# Tuning a nanobody against a mycobacterial DUF4286 protein

The target is a DUF4286 domain-containing protein from Mycobacteriaceae.

Target sequence: MARGIIYLETRPVSPDRVDEYHKWYNDIHLAEICSVDGIVSARRFAPTDGEGPFIAIYELECDDLDAVVDRLGELGRSGKMSSLELLDMQTPPIPKVYREIGSYQK

Starting nanobody, numbered sequentially along its chain: EVQLVESGGGLVKPGGSLRLSCAASGFTLRLATVAWFRQAPGKEREFVSAINIIGLYYYVDSVKGRFTISRDNAKNSLYLQMNSLRAEDTAVYYCAAYPTVHSPSDDFTYWGQGTLVTVSS

Predicted starting complex, target first:
Amino acid sequence: MARGIIYLETRPVSPDRVDEYHKWYNDIHLAEICSVDGIVSARRFAPTDGEGPFIAIYELECDDLDAVVDRLGELGRSGKMSSLELLDMQTPPIPKVYREIGSYQK
Amino acid sequence: EVQLVESGGGLVKPGGSLRLSCAASGFTLRLATVAWFRQAPGKEREFVSAINIIGLYYYVDSVKGRFTISRDNAKNSLYLQMNSLRAEDTAVYYCAAYPTVHSPSDDFTYWGQGTLVTVSS
């Protein structure tokens, strides 16, 4: 069992649609991404001192993290996900994938 | 040396089709977020379509259903199939890449020279 994350920064498509963007992301998009086998949870973060970019972190648990990434790509190509119209595409989202290499629990 | 070379532009009538190609060298396209942008005369460069490293596809609303981005990993090439072309699609089209290993910012790092698409009666 390997552990990792997908790290992703996104921005709302425009300032007047920020509330729609958060609602869609929280209520619909996170669940769509987490429907993929091997993605076990998701959290979103805002900067403490202002507006975006906003971070999504998806927790991965799978024997093969590359297989999770491939399944997510298949979902994206399937046409089954909700519209991404609320995302700023002038700065297209660029996900980064990391494998866990250490941990500490107090 | 990273290079991106676009081809396939030309003159086409409204309603027609073109397929743009972008040959990449010096890096592996599968390991990068790759995109098409376009710039019409006197306007800012605008996003058209992208594929990211996890295989998610993005399109600007004005091209959805008409344009299809794809890649061929064996040829290390990116494509843009453009159908139902309109006069508003007239622009120089650029291939761009964001290799995750080498970019500390959200900006695309590598750009091609561009290929001109003219949609005109």

All structures here are computed, and every binding outcome is a prediction drawn from them rather than a measurement.

## Mutant 1

Imagine a binder that differs from the start only by I54→F + Y98→V. How would its affinity compare?

Predicted affinity is roughly unchanged. The swaps lie in the binding loops CDR2 and CDR3, but neither version docks reliably enough to interpret contacts. The starting design remains the incumbent, the best so far.

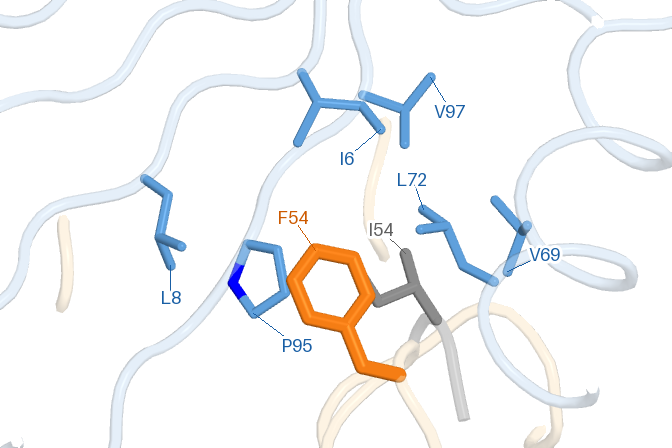
I54→F near target I6, L8, L72 and P95, with the old side chain gray, the new one orange and target residues blue. These views use one predicted model apiece and draw its polar contacts as dashes; the description keeps to bonds found in a majority of the models.

## Mutant 2

Does binding survive T33→Y + L56→D + Y58→N intact?

No, it is predicted to weaken. CDR1 gains a bulky ring, while CDR2 trades a leucine for an acid and a ring for a small amide. With no dependable pose for either design, the cause stays open.

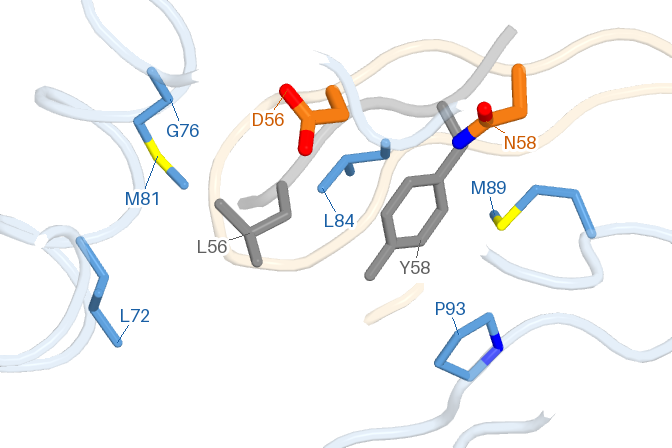
Y58→N + L56→D near target M81, L84, M89 and P93.

## Mutant 3

True or false: would N52→H + Y57→M favor binding relative to the incumbent?

False; modelled binding is about the same. These CDR2 swaps leave the binder's placement as uncertain as before, and neither is kept.

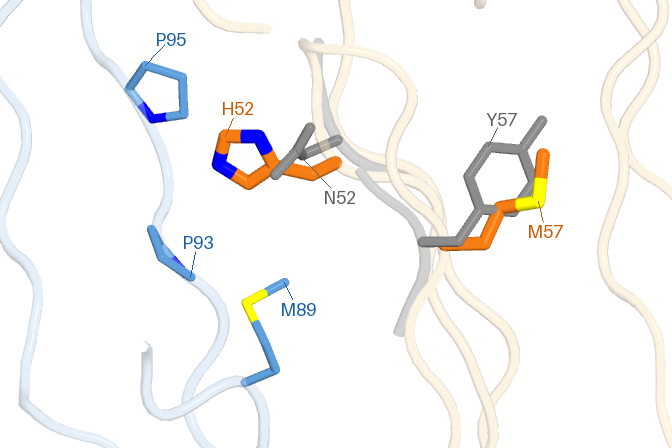
N52→H + Y57→M near target M89, P93 and P95, with the old binder overlaid on the new pose.

## Mutant 4

Suppose the incumbent carries T33→Y + Y58→I. How does its affinity compare?

Predicted affinity is lower. As in mutant 2, binder position 33 gains a ring and position 58 loses one. Either change could be responsible, and no trustworthy contacts separate them.

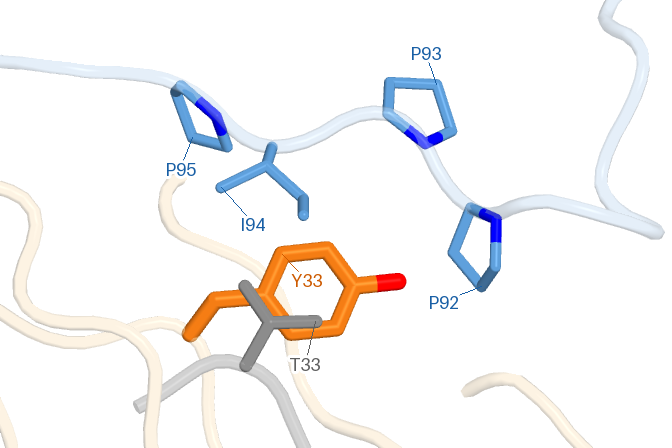
T33→Y beside target P92, P93, I94 and P95.

## Mutant 5

Does binding come through T33→Y + Y57→D + Y98→I intact?

No, computed binding weakens, and the pose remains unresolved. All three mutants with tyrosine at binder position 33 fare worse, which suggests little room for a ring there, although other swaps always accompany it.

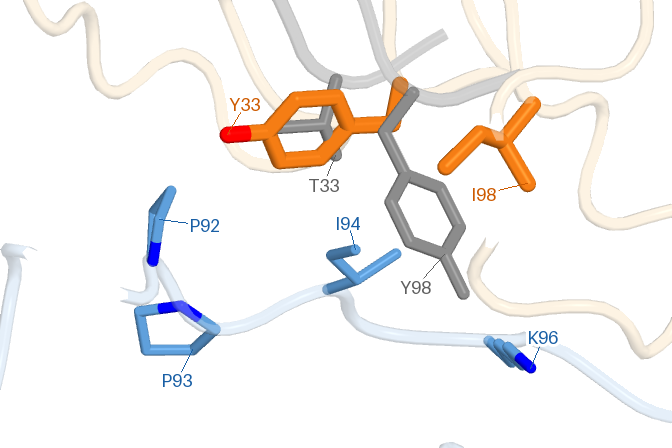
T33→Y + Y98→I near target P92, P93, I94 and K96.

## Mutant 6

True or false: would T100→A + D106→N favor binding?

True, as predicted, and this mutant becomes the incumbent. The binder now adopts a credible pose, in which A100 of CDR3 forms a backbone-to-backbone hydrogen bond with target V97. N106, in the same loop, makes no lasting contact.

That bond does not use the alanine side chain, so the benefit may come through loop shape or the removal of a negative charge. Neither swap can take sole credit.

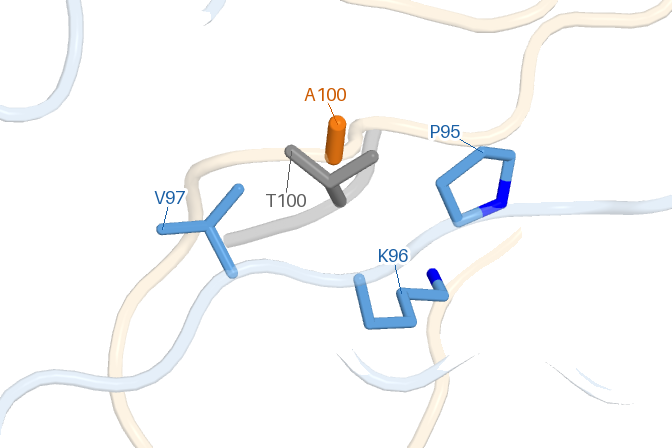
T100→A near target P95, K96 and V97, with the old binder overlaid on the new pose.

## Mutant 7

Picture the incumbent with L31→Y + L56→M. How would affinity compare?

It is expected to be comparable, so the incumbent stays. In CDR1, L31 rests against target D66, whereas the tyrosine finds no stable partner. In CDR2, methionine retains the leucine's contact with target M81 but loses L84. These losses appear tolerable.

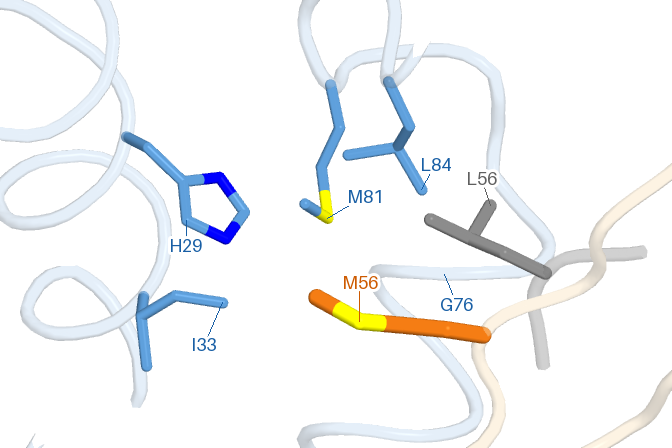
L56→M near target H29, I33, M81 and L84.

## Mutant 8

Does binding survive G55→Y + L56→R + D107→T intact?

Yes, it is predicted to hold level, and the incumbent stands. Binder G55 only grazes target G73, G76 and R77, whereas tyrosine reaches L8, H29, M81, L84, L87 and P93 and hydrogen-bonds to H29. Binder R56 leaves the leucine's partners, target M81 and L84, for G76 and R77, bonding to the R77 backbone.

Binder T107 brushes target I94, and binder N52 gains a hydrogen bond to the target's P93 backbone. The tyrosine may compensate for the departed leucine, but the added contacts bring no net advantage.

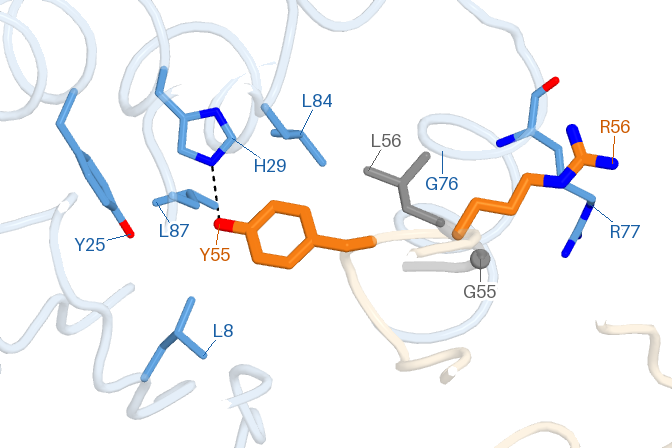
G55→Y + L56→R near target L8, H29, R77 and L84, with the old binder overlaid on the new pose.

## Mutant 9

True or false: would I54→F + Y58→F + V101→F favor binding?

True; modelled binding improves, and all three swaps are kept. Binder I54 meets only target L72, while F54 also nestles against I6, L8, I33 and P95 and makes a backbone hydrogen bond with G76. Binder F58, lacking tyrosine's hydroxyl, adds target L84 to M89 and P93. In CDR3, V101 merely skims target V97, while F101 covers L65, D66, V69 and V97.

The rings plausibly bury more of this largely nonpolar surface. Their shares are unknown, and I54→F brings no gain in the setting of mutant 1.

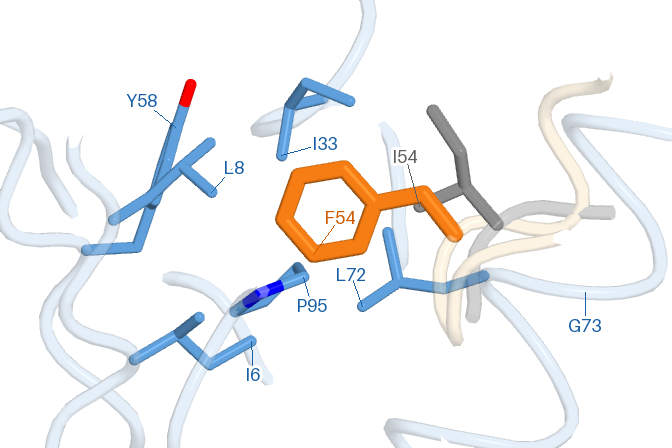
I54→F among target I6, L8, I33, Y58, L72 and P95.

## Mutant 10

Imagine adding T33→M + N52→Y + N106→Y. How would affinity compare?

Predicted affinity is far lower, and the binder no longer docks convincingly. In the incumbent, T33 lies against target I94 and N52 against target P95, while N106 has no steady partner. Larger side chains at 33 and 52 may crowd this stretch of target loop, though N106→Y could also contribute.

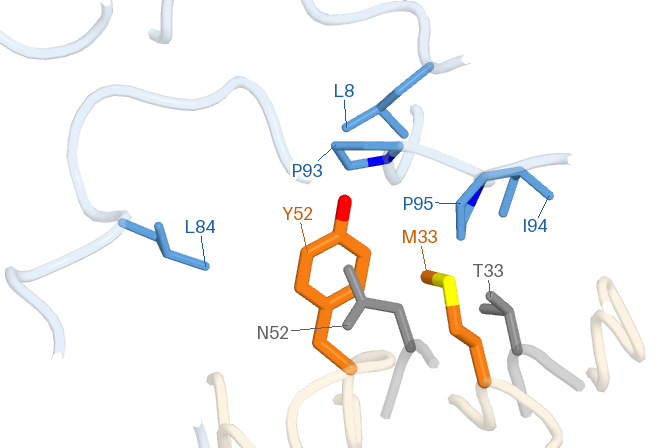
N52→Y + T33→M near target P93, I94 and P95.

## Mutant 11

Is binding intact after I53→W + F58→I + N106→Y?

No, it is predicted to weaken sharply, leaving no reliable pose. Binder I53 normally sits against target V69 and P95, where tryptophan may be too large. Isoleucine at binder position 58 may fail to span target L84, M89 and P93 as the ring does. N106→Y, shared with mutant 10, is also suspect.

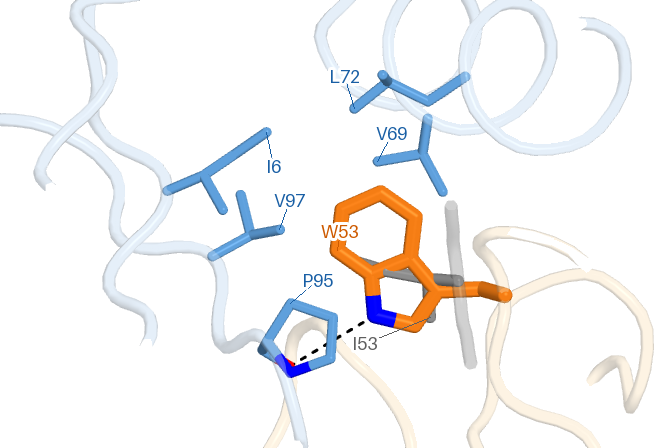
I53→W near target V69, L72, P95 and V97.

## Mutant 12

True or false: would F54→G + S103→N favor binding?

False; the prediction strongly disfavors it, and the pose becomes uncertain. Glycine removes the ring that contacts target I6, L8, I33, L72 and P95, and makes the backbone more flexible. Since binder S103 in CDR3 has no consistent contact, losing F54 is the likelier cause.

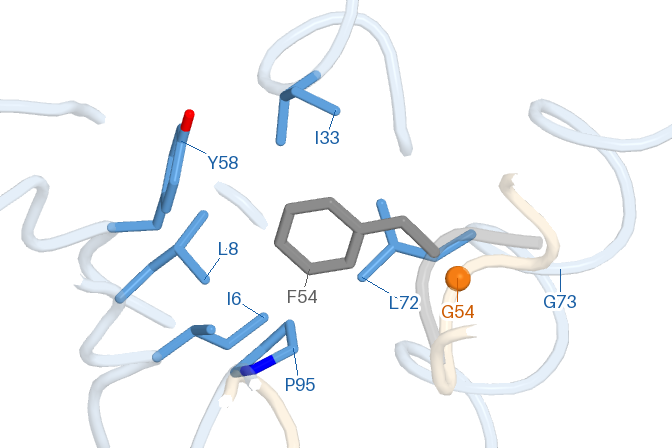
F54→G near target I6, L8, I33 and L72, with the mutant overlaid on the earlier design's pose.

## Mutant 13

Suppose the only differences are L56→G + F101→P. How does affinity compare?

Computed affinity is much lower. Glycine gives up target M81 and L84, and proline retains just a glancing touch on target V97, losing L65, D66 and V69. Binder F54 and A100 also lose their backbone hydrogen bonds, and framework F47 parts from target Q90. Lost nonpolar packing and altered loop shapes could both matter.

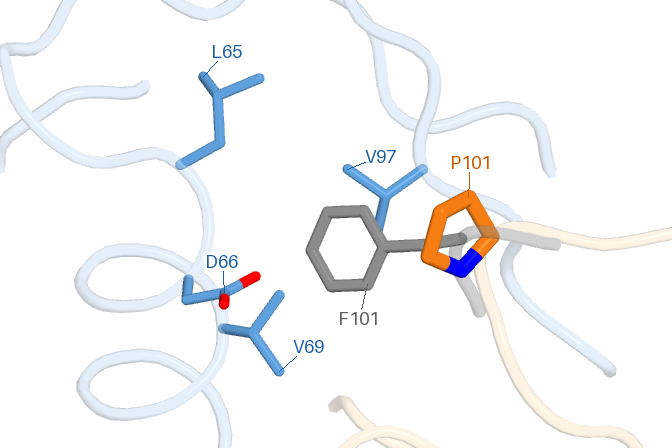
F101→P near target L65, D66, V69 and V97.

## Mutant 14

Does binding survive N52→S + L56→N + F58→L intact?

No, it weakens in the model. Binder S52 loses target P95 and only brushes L84; binder N56 loses target M81; binder L58 loses target P93. The binder's T33 and F54 also separate from target I94 and I6, respectively. A new backbone hydrogen bond from binder I53 to target G73 apparently cannot offset the thinner packing.

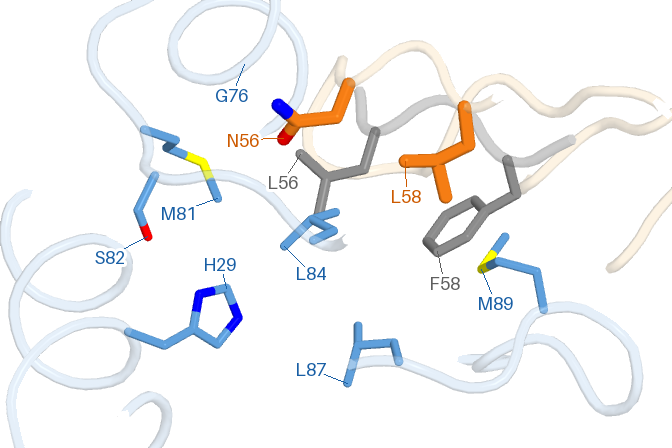
F58→L + L56→N near target M81, L84, L87 and M89.

## Mutant 15

True or false: would R30→S + Y98→V favor binding?

False; predicted binding is essentially unaffected, and the incumbent remains. In CDR1, serine gives up arginine's salt bridge to target D70 and only skims V69 and D70. Binder V98 meets target I94 as the tyrosine does, and binder I53 gains a backbone hydrogen bond with target G73. The salt bridge seems dispensable, perhaps because water competes well for both charges.

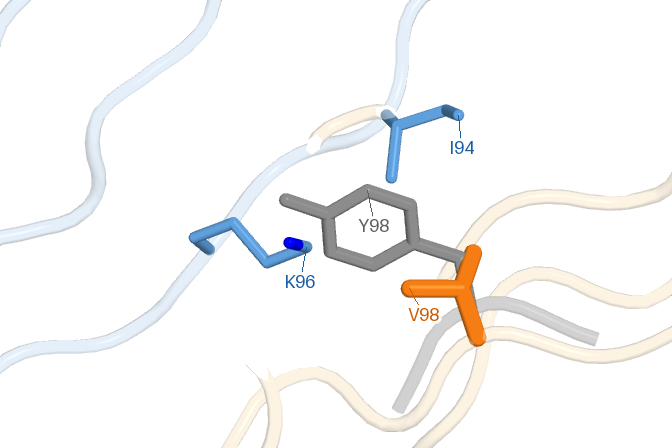
Y98→V beside target I94 and K96.

## Mutant 16

Imagine the incumbent with F58→W + F108→D. How would affinity compare?

Expected affinity is lower. Although larger, tryptophan keeps only target M89 and P93, losing L84. Binder F47 loses target M89, and binder F54 loses target I33. In CDR3, D108 grazes target K96, where F108 has no steady contact. The wider ring may displace its neighbors, or the acid may unsettle CDR3.

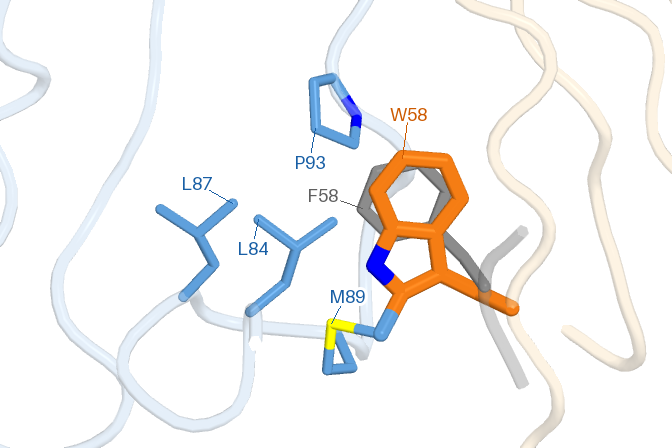
F58→W near target L84, L87, M89 and P93.

## Mutant 17

Does binding come through L31→Y + Y98→V + P99→D intact?

Yes, and it is predicted to improve, making this the incumbent. Binder L31 contacts only target V69 here, while Y31 lies along helix residues D66, V69 and D70 and hydrogen-bonds to D70. Binder V98 retains target I94, and D99, like the proline, has no stable contact. Binder F47 loses target M89, and binder F54 loses its backbone bond to target G76.

Tyrosine plausibly suits this mixed nonpolar and acidic patch. Yet it finds no partner in mutant 7, so any benefit seems to depend on the surrounding sequence.

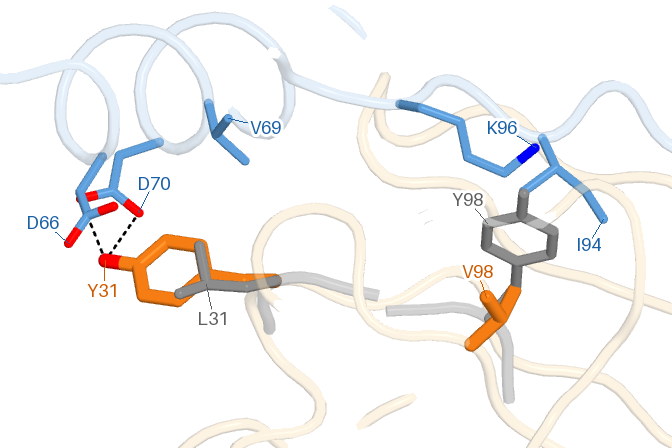
L31→Y + Y98→V near target D66, V69, D70 and I94.

## Mutant 18

True or false: would R30→S + Y59→M favor binding?

True; computed binding improves, and both swaps are kept. Binder position 30 exchanges its salt bridge with target D70 for a faint touch on V69. In CDR2, M59 only brushes target M89, as the tyrosine does. These contacts do not explain the gain.

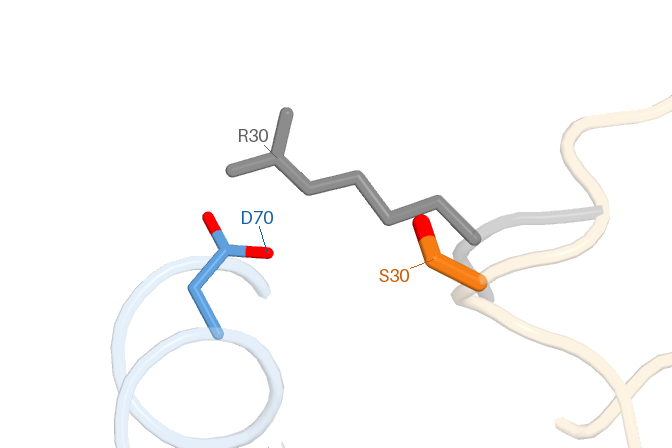
R30→S beside target D70.

## What does this target want from a binder?

Mutant 18 is the best design overall, with a confidently modelled interface and far better predicted binding than the start. It carries R30→S + L31→Y + I54→F + Y58→F + Y59→M + Y98→V + P99→D + T100→A + V101→F + D106→N.

Final sequence: EVQLVESGGGLVKPGGSLRLSCAASGFTLSYATVAWFRQAPGKEREFVSAINIFGLYFMVDSVKGRFTISRDNAKNSLYLQMNSLRAEDTAVYYCAAVDAFHSPSNDFTYWGQGTLVTVSS

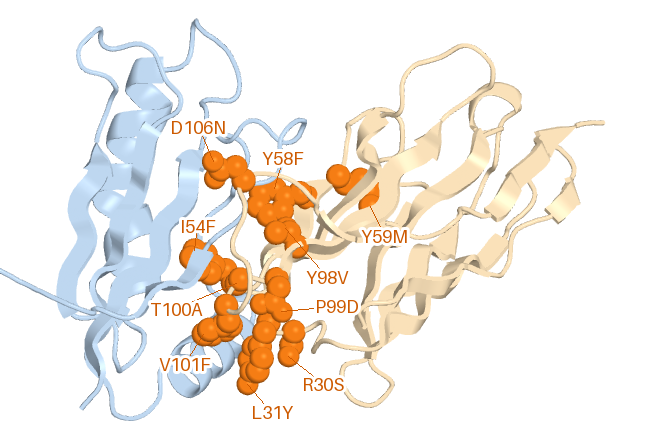
The whole final complex, with the target pale blue, the binder pale orange and side chains that differ from the start as orange spheres.

The predictions favor a mostly nonpolar interface built on three binder phenylalanines. F54 sits among target I6, L8, I33, Y58, L72 and P95; F58 covers target L84, M89, P92 and P93; and F101 spans target L65, D66, V69 and V97. Compact binder residues T33, N52 and I53 fit against target I94 and P95, while binder L56 covers target M81 and L84. Hydrogen bonds complete the fit: binder Y31 to target D70, binder A100 to the target's V97 backbone, and, in the final model, binder N106 to target K96.

Because swaps come in groups, the cautions are inferences. The predictions disfavor designs with bulky residues at binder positions 33 or 53, tyrosine at 106, loss of the phenylalanine at 54 or 101, or an aliphatic, small polar or tryptophan side chain at 58. They favor well-fitted nonpolar packing, and do not require the salt bridge from binder position 30.